Side-chain changes in a minibinder against an HK97 gp10 family phage protein

The target, an HK97 gp10 family phage protein from bacteria, has the sequence MGTKVKVALYPNKIRKLQEIAQKAFELTVEAVLSDIRMSQTVPKNTGELERSGFVEIDVKKMVAKIIFDEPYARRLYWHPEYDFRQDKNQYAGGLWMQTYIDGEKRHFVKETYGKFLKQLGGGLVT

The starting binder, 86 residues long, has the sequence ENAKEKWKKVVEYLKERKIYSLFEVEDDDRIVIAIGAVDILEAIYENFDEENLKELAPYFLKILASTVKDEEFKEFLEELLEELEE

Here is the predicted structure of the unmutated complex.
């Protein structure tokens, strides 16, 4: 008997939770790309590689891609042993996204997503 | 077993198998990273209480099950979904 009333009382909350989770995901992905650019790790001469970065987000699948779309992006990424100029980006090198996967910034995504959840959720409708 | 405990099992499943994200590095012209499972699921676990997670878990688990390529993991998620929905 109470089940129908309980379901009717929560339809807005379920939708709101879903929207918060989806928006936090979008913000997190954008924050990763922004952090990459601010980190001065992308190989930089004219800045085309760094500027080529963009995100493609599919919130329905909770999948996002961070893409660097320049002819030599893949080559530079996988060859950290190359001698990169560092007078424009101080830490320029390969593997500029790998640190978020298993390096020093491996917690960045989790912590950033949690922060946006708290900011957007406010005190999640009670 | 409550929703937070079931959710933690998903996170632990991924960590035990070292499936930290669903990253894809593609194609001849580009370098691509996909952001996925463990970091987002762990953040959800840490930031939602039982009541909120119970409401949200079926939606996230269904999305994850439809997205993952690993059939063993997909079956694990589907079994967990059945347990949550009783």
């Amino acid at each position: 008997m109470g089940t129908k009333v309980k379901v009717a009382l929560y339809p807005n909350k379920i939708r709101k939770l879903q929207e918060i989770a989806q928006k936090a995901f979008e913000l997190t992905v954008e924050a990763v790309l922004s952090d990459i650019r601010m980190s001065q790790t992308v190989p930089k001469n004219t800045g085309e590689l760094e500027r080529s970065g963009f995100v493609e987000i599919d919130v329905k699948k909770m999948v996002a891609k961070i893409i660097f779309d320049e002819p030599y992006a893949r080559r530079l990424y996988w060859h950290p042993e190359y001698d990169f100029r560092q007078d424009k980006n101080q830490y320029a090198g390969g593997l500029w996204m790998q640190t978020y996967i298993d390096g020093e910034k491996r917690h960045f995504v989790k912590e950033t997503y949690g922060k946006f959840l708290k900011q957007l959720g406010g005190g999640l409708v009670t | 077993e409550n929703a937070k405990e079931k959710w933690k099992k998903v996170v632990e499943y991924l960590k035990e198998r070292k499936i930290y994200s669903l990253f894809e590095v593609e194609d001849d012209d580009r370098i691509v990273i996909a952001i996925g499972a463990v970091d987002i699921l762990e953040a959800i676990y840490e930031n939602f209480d039982e009541e909120n997670l119970k409401e949200l878990a079926p939606y996230f688990l269904k999305i994850l099950a439809s997205t993952v390529k690993d059939e063993e993991f997909k079956e694990f998620l589907e079994e967990l979904l059945e347990e949550l929905e009783e």

The site combines an exposed strand with neighbouring helices. The binder's second strand pairs with the target's backbone at Ala64, Ile66 and Phe68. Its second helix lies against target Val109, Lys110 and Tyr113, and its third against target Lys13, Leu17, Ala21 and Met62. All structures and effects described here come from comparing computed models, not from measurement. Each candidate carries several binder changes and is judged against the reference, the best design so far.

(1) Once Glu46Tyr and Asn47Gln are introduced, the predicted interaction weakens sharply. In the reference, Glu46 on the second helix forms a salt bridge with target Lys110, while Asn47 only grazes target Gly114, Leu117 and Lys118. Tyrosine cannot supply the negative charge, which may explain the loss, although the candidate has no reliable pose in which to check.

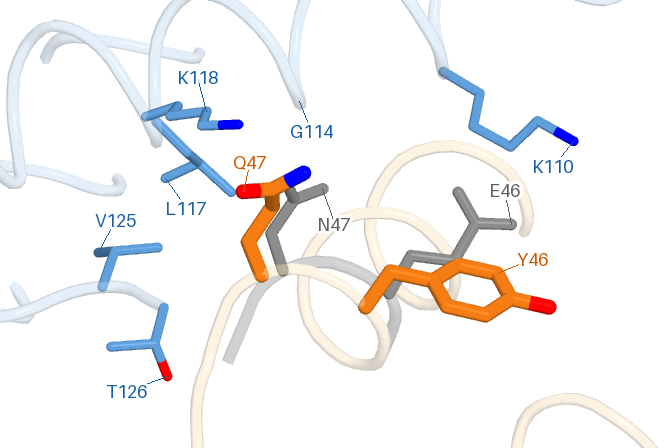
Glu46Tyr and Asn47Gln near target Lys110, Gly114, Leu117 and Lys118, with old side chains in gray, new ones in orange and target residues in blue. These views use one predicted model apiece and draw its polar contacts as dashes; the text goes by what most predictions agree on, which may be fewer bonds.

(2) Phe23Glu, Asp39Ala and Leu56Phe are expected to weaken binding greatly. Phe23, on the first strand, has no stable target contact; Asp39 rests against target Val109 and Lys110, and Leu56 against target Leu17 and Gln18. The candidate's placement is uncertain. Removing an acid beside a lysine, or crowding the third helix with a ring, could each be costly.

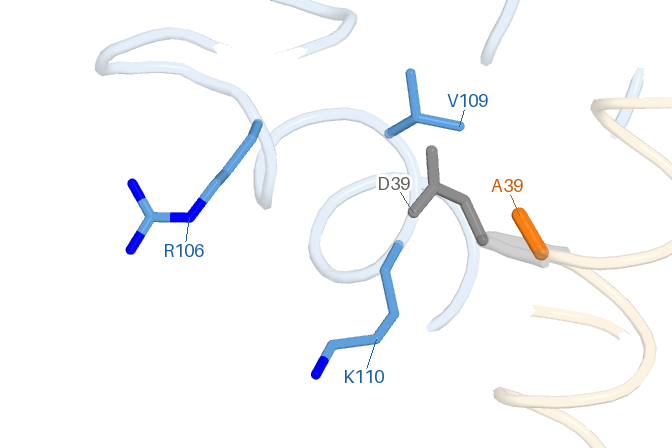
Asp39Ala beside target Arg106, Val109 and Lys110, with the two binders superimposed.

(3) For the variant with Asn47Ser, Phe60His and Ile63Leu, modelled binding is far worse. Besides shortening the peripheral Asn47, it alters two third-helix contacts: Phe60 with target Ala21 and Met62, and Ile63 with target Lys61. No dependable complex emerges, but polar histidine is plausibly a poor partner for alanine and methionine.

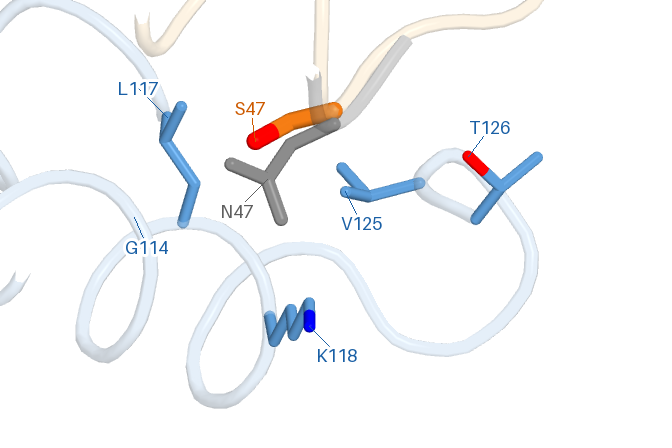
Asn47Ser beside target Gly114, Leu117 and Lys118.

(4) With Glu46Lys and Leu56Lys in place, the computed interaction weakens severely. The first puts a positive charge where an acid pairs with target Lys110, and the second puts one against hydrophobic target Leu17. Repulsion and charge burial are reasonable suspects, though the model cannot place this binder with confidence.

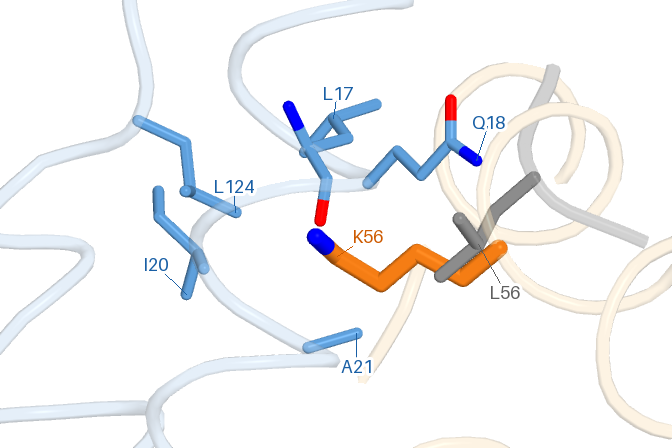
Leu56Lys near target Leu17, Gln18 and Ala21, with the two binders superimposed.

(5) Val32Met, Glu51Met and Glu55Asp are predicted to reduce binding substantially. Val32, on the pairing strand, lies against target Lys65 and Ile67. On the third helix, Glu51 forms a salt bridge with target Lys13, and Glu55 touches target Ile14. The new contacts are unresolved, but methionine offers neither valine's strand-favoring branch nor glutamate's charge, and aspartate has less reach.

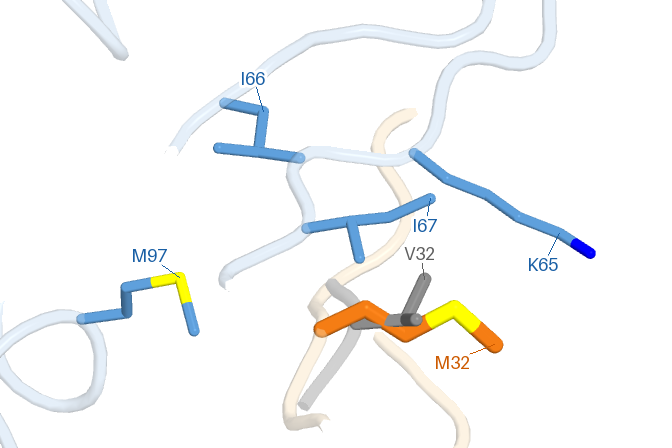
Val32Met beside target Lys65, Ile66 and Ile67.

(6) The Ile40Val and Glu46Ser variant binds far worse in the model. Ile40, on the second helix, meets the rings of target Phe25 and Tyr113, which the smaller valine may fill against less well. Serine, like tyrosine and lysine before it, gives up the salt bridge to target Lys110. Neither effect can be confirmed, since the binder finds no trustworthy position.

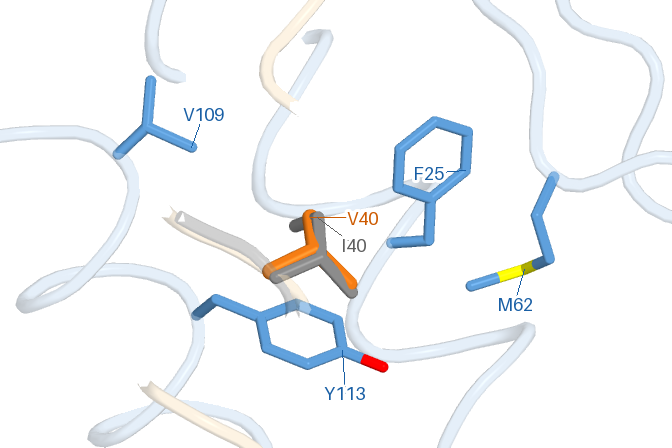
Ile40Val among target Phe25, Met62, Val109 and Tyr113.

(7) Once Glu26Asp and Phe60Pro are made, predicted binding falls steeply. Aspartate shortens the first-strand acid that pairs with target Lys65. Proline removes the ring lying on target Ala21 and Met62, and may also distort the third helix. With no credible pose, these remain inferences from chemistry.

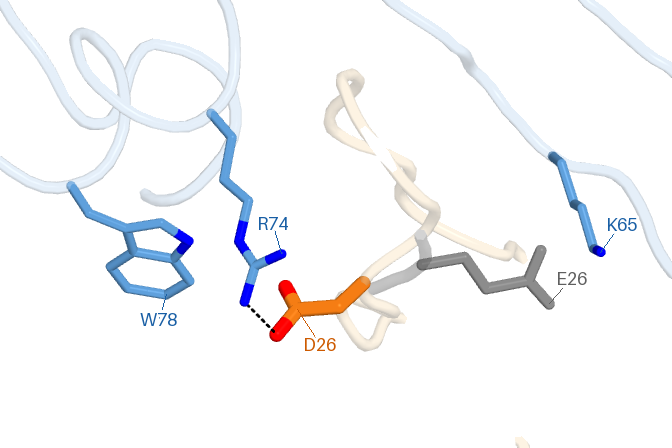
Glu26Asp near target Lys65, Arg74 and Trp78.

(8) Ile35Ala and Ala43Ile are expected to impair binding heavily. Ile35 hydrogen-bonds through its backbone to target Ala64 and sets its side chain against target Val29 and Val109; Ala43, on the second helix, sits against target Lys110 and Tyr113. The changes may leave a cavity at one site and crowd the other, though the resulting arrangement is undetermined.

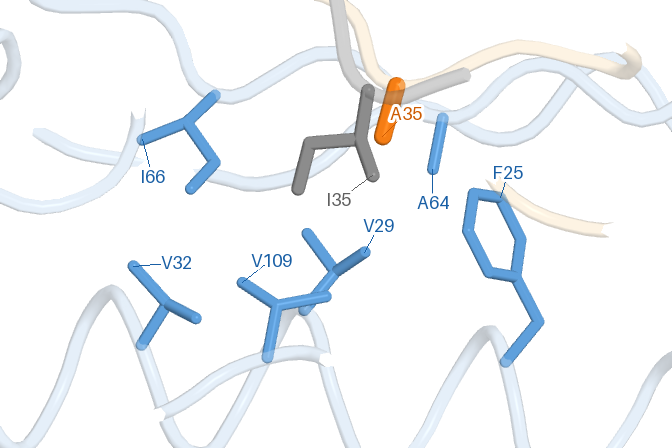
Ile35Ala among target Phe25, Val29, Ala64 and Val109.

(9) For the Arg30Leu and Asn47Tyr variant, predicted binding is worse, though by less than in the preceding candidates. Arg30 lies against target Ile67 and Asp69, and leucine loses the positive charge that suits the latter. Tyrosine adds bulk near target Gly114. The pose is again unreliable, and the starting design remains the reference.

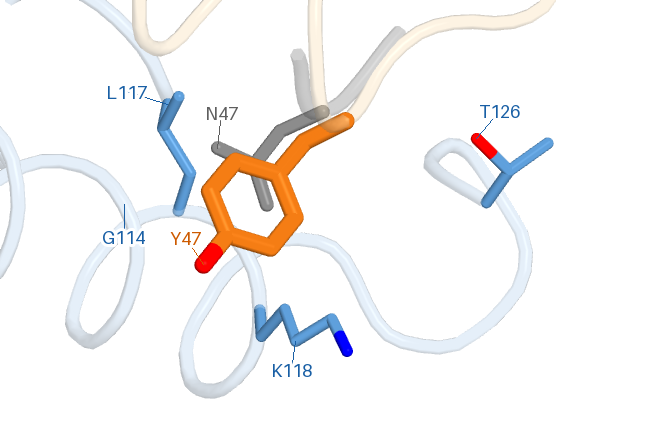
Asn47Tyr beside target Gly114, Leu117 and Lys118.

(10) Once Ile31Pro and Ile40Leu are introduced, the modelled interaction strengthens. Pro31 keeps the backbone hydrogen bond to target Phe68, presumably through its carbonyl. It retains target Ala73 and Tyr77 as neighbours and exchanges Trp78 and Met97 for packing with Phe68, Arg74 and Trp96. Leu40 adds target Met62 to Phe25 and Tyr113. Elsewhere, binder Arg30 gains a salt bridge to target Asp69 and binder Thr67 touches target Lys61, while binder Glu26 loses its bridge to Lys65. Either change may improve the fit, and both are carried forward.

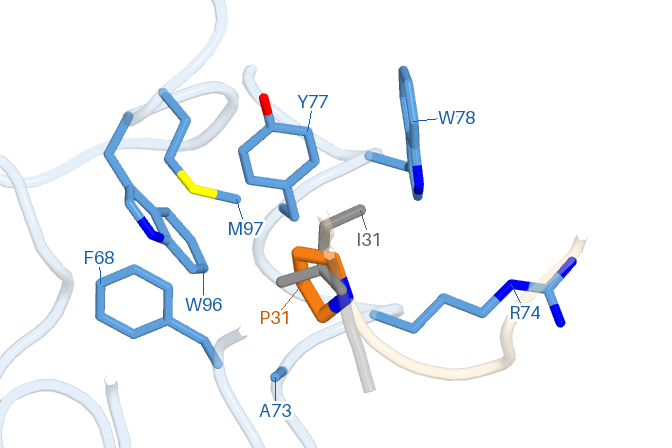
Ile31Pro among target Phe68, Ala73, Arg74, Tyr77 and Trp96.

(11) Val25Tyr and Glu86Gln are expected to improve binding. Neither position, on the first strand and at the C-terminus respectively, holds a persistent target contact before or after. Binder Ile35 gains target Phe25, and binder Thr67 loses target Lys61, but the contacts do not readily explain the gain. This candidate becomes the reference.

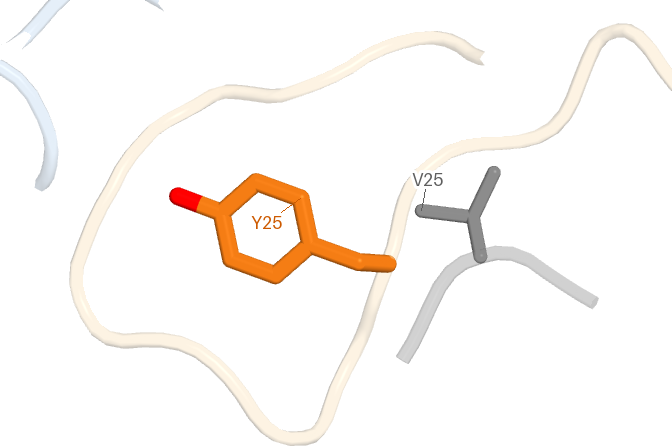
Val25Tyr with the two binders superimposed and no target residue close enough to be drawn.

(12) For the variant with Asp49Glu and Tyr59Phe, computed binding is much worse. In the loop after the second helix, Glu49 keeps its contact with target Thr126 and adds a hydrogen bond to it. On the third helix, Phe59 still touches target Gln18 and Gln22 but lacks the hydroxyl for a hydrogen bond to Gln22. One bond is traded for another, which hardly accounts for so large a decline.

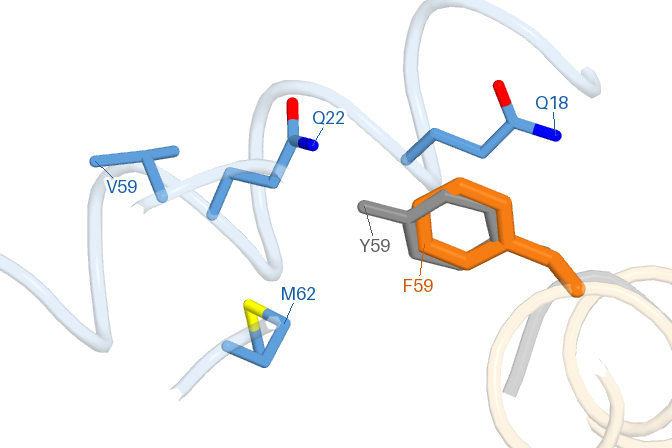
Tyr59Phe beside target Gln18, Gln22 and Met62.

(13) With Ala43Asn and Asn52Met introduced, the predicted interaction weakens markedly. Asn43 adds hydrogen bonds to the backbone of target Lys110 and Gly114. Met52, on the third helix, touches target Leu124 and Val125 but gives up asparagine's hydrogen bonds to Lys13 and the Leu124 backbone, and its contact with Leu17. Binder Glu51 also loses its salt bridge to Lys13, and binder Asp49 its contact with Thr126. The disrupted polar network probably outweighs the new bonds, and crowding at position 43 may contribute.

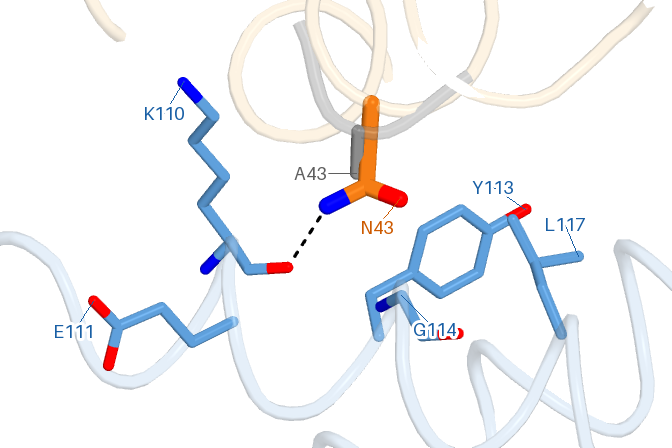
Ala43Asn beside target Lys110, Tyr113 and Gly114.

(14) Leu22Asn, Phe48Leu and Tyr59Phe are predicted to improve binding. Asn22, in a loop, preserves the contact with target Ile101. Leu48, in another loop, keeps target Val125 but withdraws from Leu17 and Leu117. Binder Asn47 now reaches target Gly114 and hydrogen-bonds to Lys118, perhaps because its smaller neighbour lets it settle, and binder Ile35 regains target Val29. Phe59 makes the same contacts as in candidate 12, which shifts suspicion there toward Asp49Glu without isolating it. All three changes enter the reference.

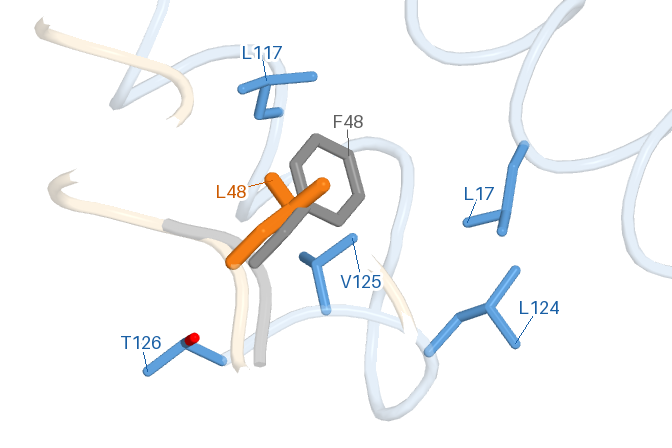
Phe48Leu near target Leu17, Leu117 and Val125.

(15) The Asp29Asn and Ala43Phe variant is modelled to bind far worse. Neutral Asn29, in the loop before the pairing strand, loses a salt bridge with target Arg74 and only brushes that residue and Glu70. Phe43 extends its contacts to target Gly114 and Leu117. However, binder Tyr20, Asn22 and Ile33 all lose target Ile101, which binder Phe23 picks up. The lost charge may matter, as may a ring large enough to shift the binder.

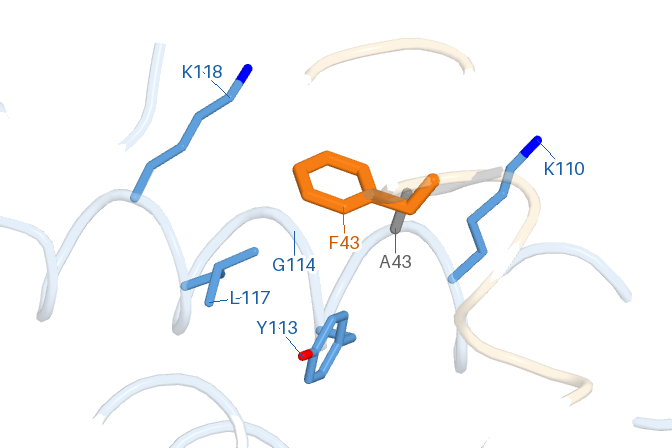
Ala43Phe against target Lys110, Tyr113, Gly114 and Leu117.

(16) Once Glu24Val and Thr67Glu are introduced, the predicted interaction strengthens. Glu24, on the first strand, has no lasting target contact, whereas Val24 nestles against target Tyr77, Trp78 and Met97. Glu67, on the third helix, only skims target Lys61. Binder Glu26 gains a salt bridge to target Arg74 and a hydrogen bond to Trp78, while binder Tyr20 and Asn22 lose Ile101 and binder Ala37 loses a backbone bond to Met62. Covering the hydrophobic patch is a plausible cause, though the two changes are not separated. Both are kept.

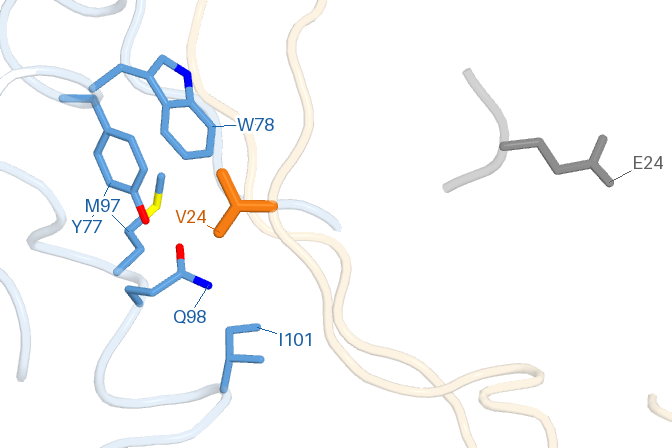
Glu24Val beside target Tyr77, Trp78 and Met97, with the two binders superimposed.

Candidate 16 is the best design overall, with a confidently modelled interface and predicted binding far better than the starting binder's. It carries Leu22Asn, Glu24Val, Val25Tyr, Ile31Pro, Ile40Leu, Phe48Leu, Tyr59Phe, Thr67Glu and Glu86Gln, giving the sequence ENAKEKWKKVVEYLKERKIYSNFVYEDDDRPVIAIGAVDLLEAIYENLDEENLKELAPFFLKILASEVKDEEFKEFLEELLEELEQ

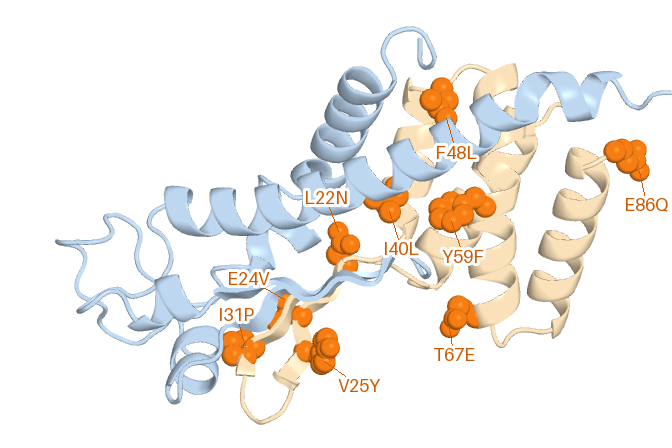
The final complex, with the target in pale blue, the binder in pale orange and side chains that differ from the start as orange spheres.

The predictions favor a binder whose Pro31, Ile33 and Ile35 pair with the target's backbone at Phe68, Ile66 and Ala64, flanked by well-fitted hydrophobic side chains. These include Val24 against target Tyr77, Trp78 and Met97, Leu40 against Phe25, Met62 and Tyr113, and Leu56 and Phe60 over Leu17, Ala21 and Met62. Around this core they favor complementary charges: binder acids at 26 and 29 for target Arg74, at 46 for Lys110 and at 51 and 55 for Lys13, with binder Arg30 for target Asp69. Binder asparagines at 47 and 52 supply hydrogen bonds to target Lys118 and Lys13.

The predictions disfavor enlarging binder Ala43, removing the acid at 46, placing polar residues at 56 or 60, shrinking Ile35 or the side chain at 40, and replacing either asparagine. Because every candidate combines changes, these are tendencies, and an added contact does not by itself imply better predicted binding.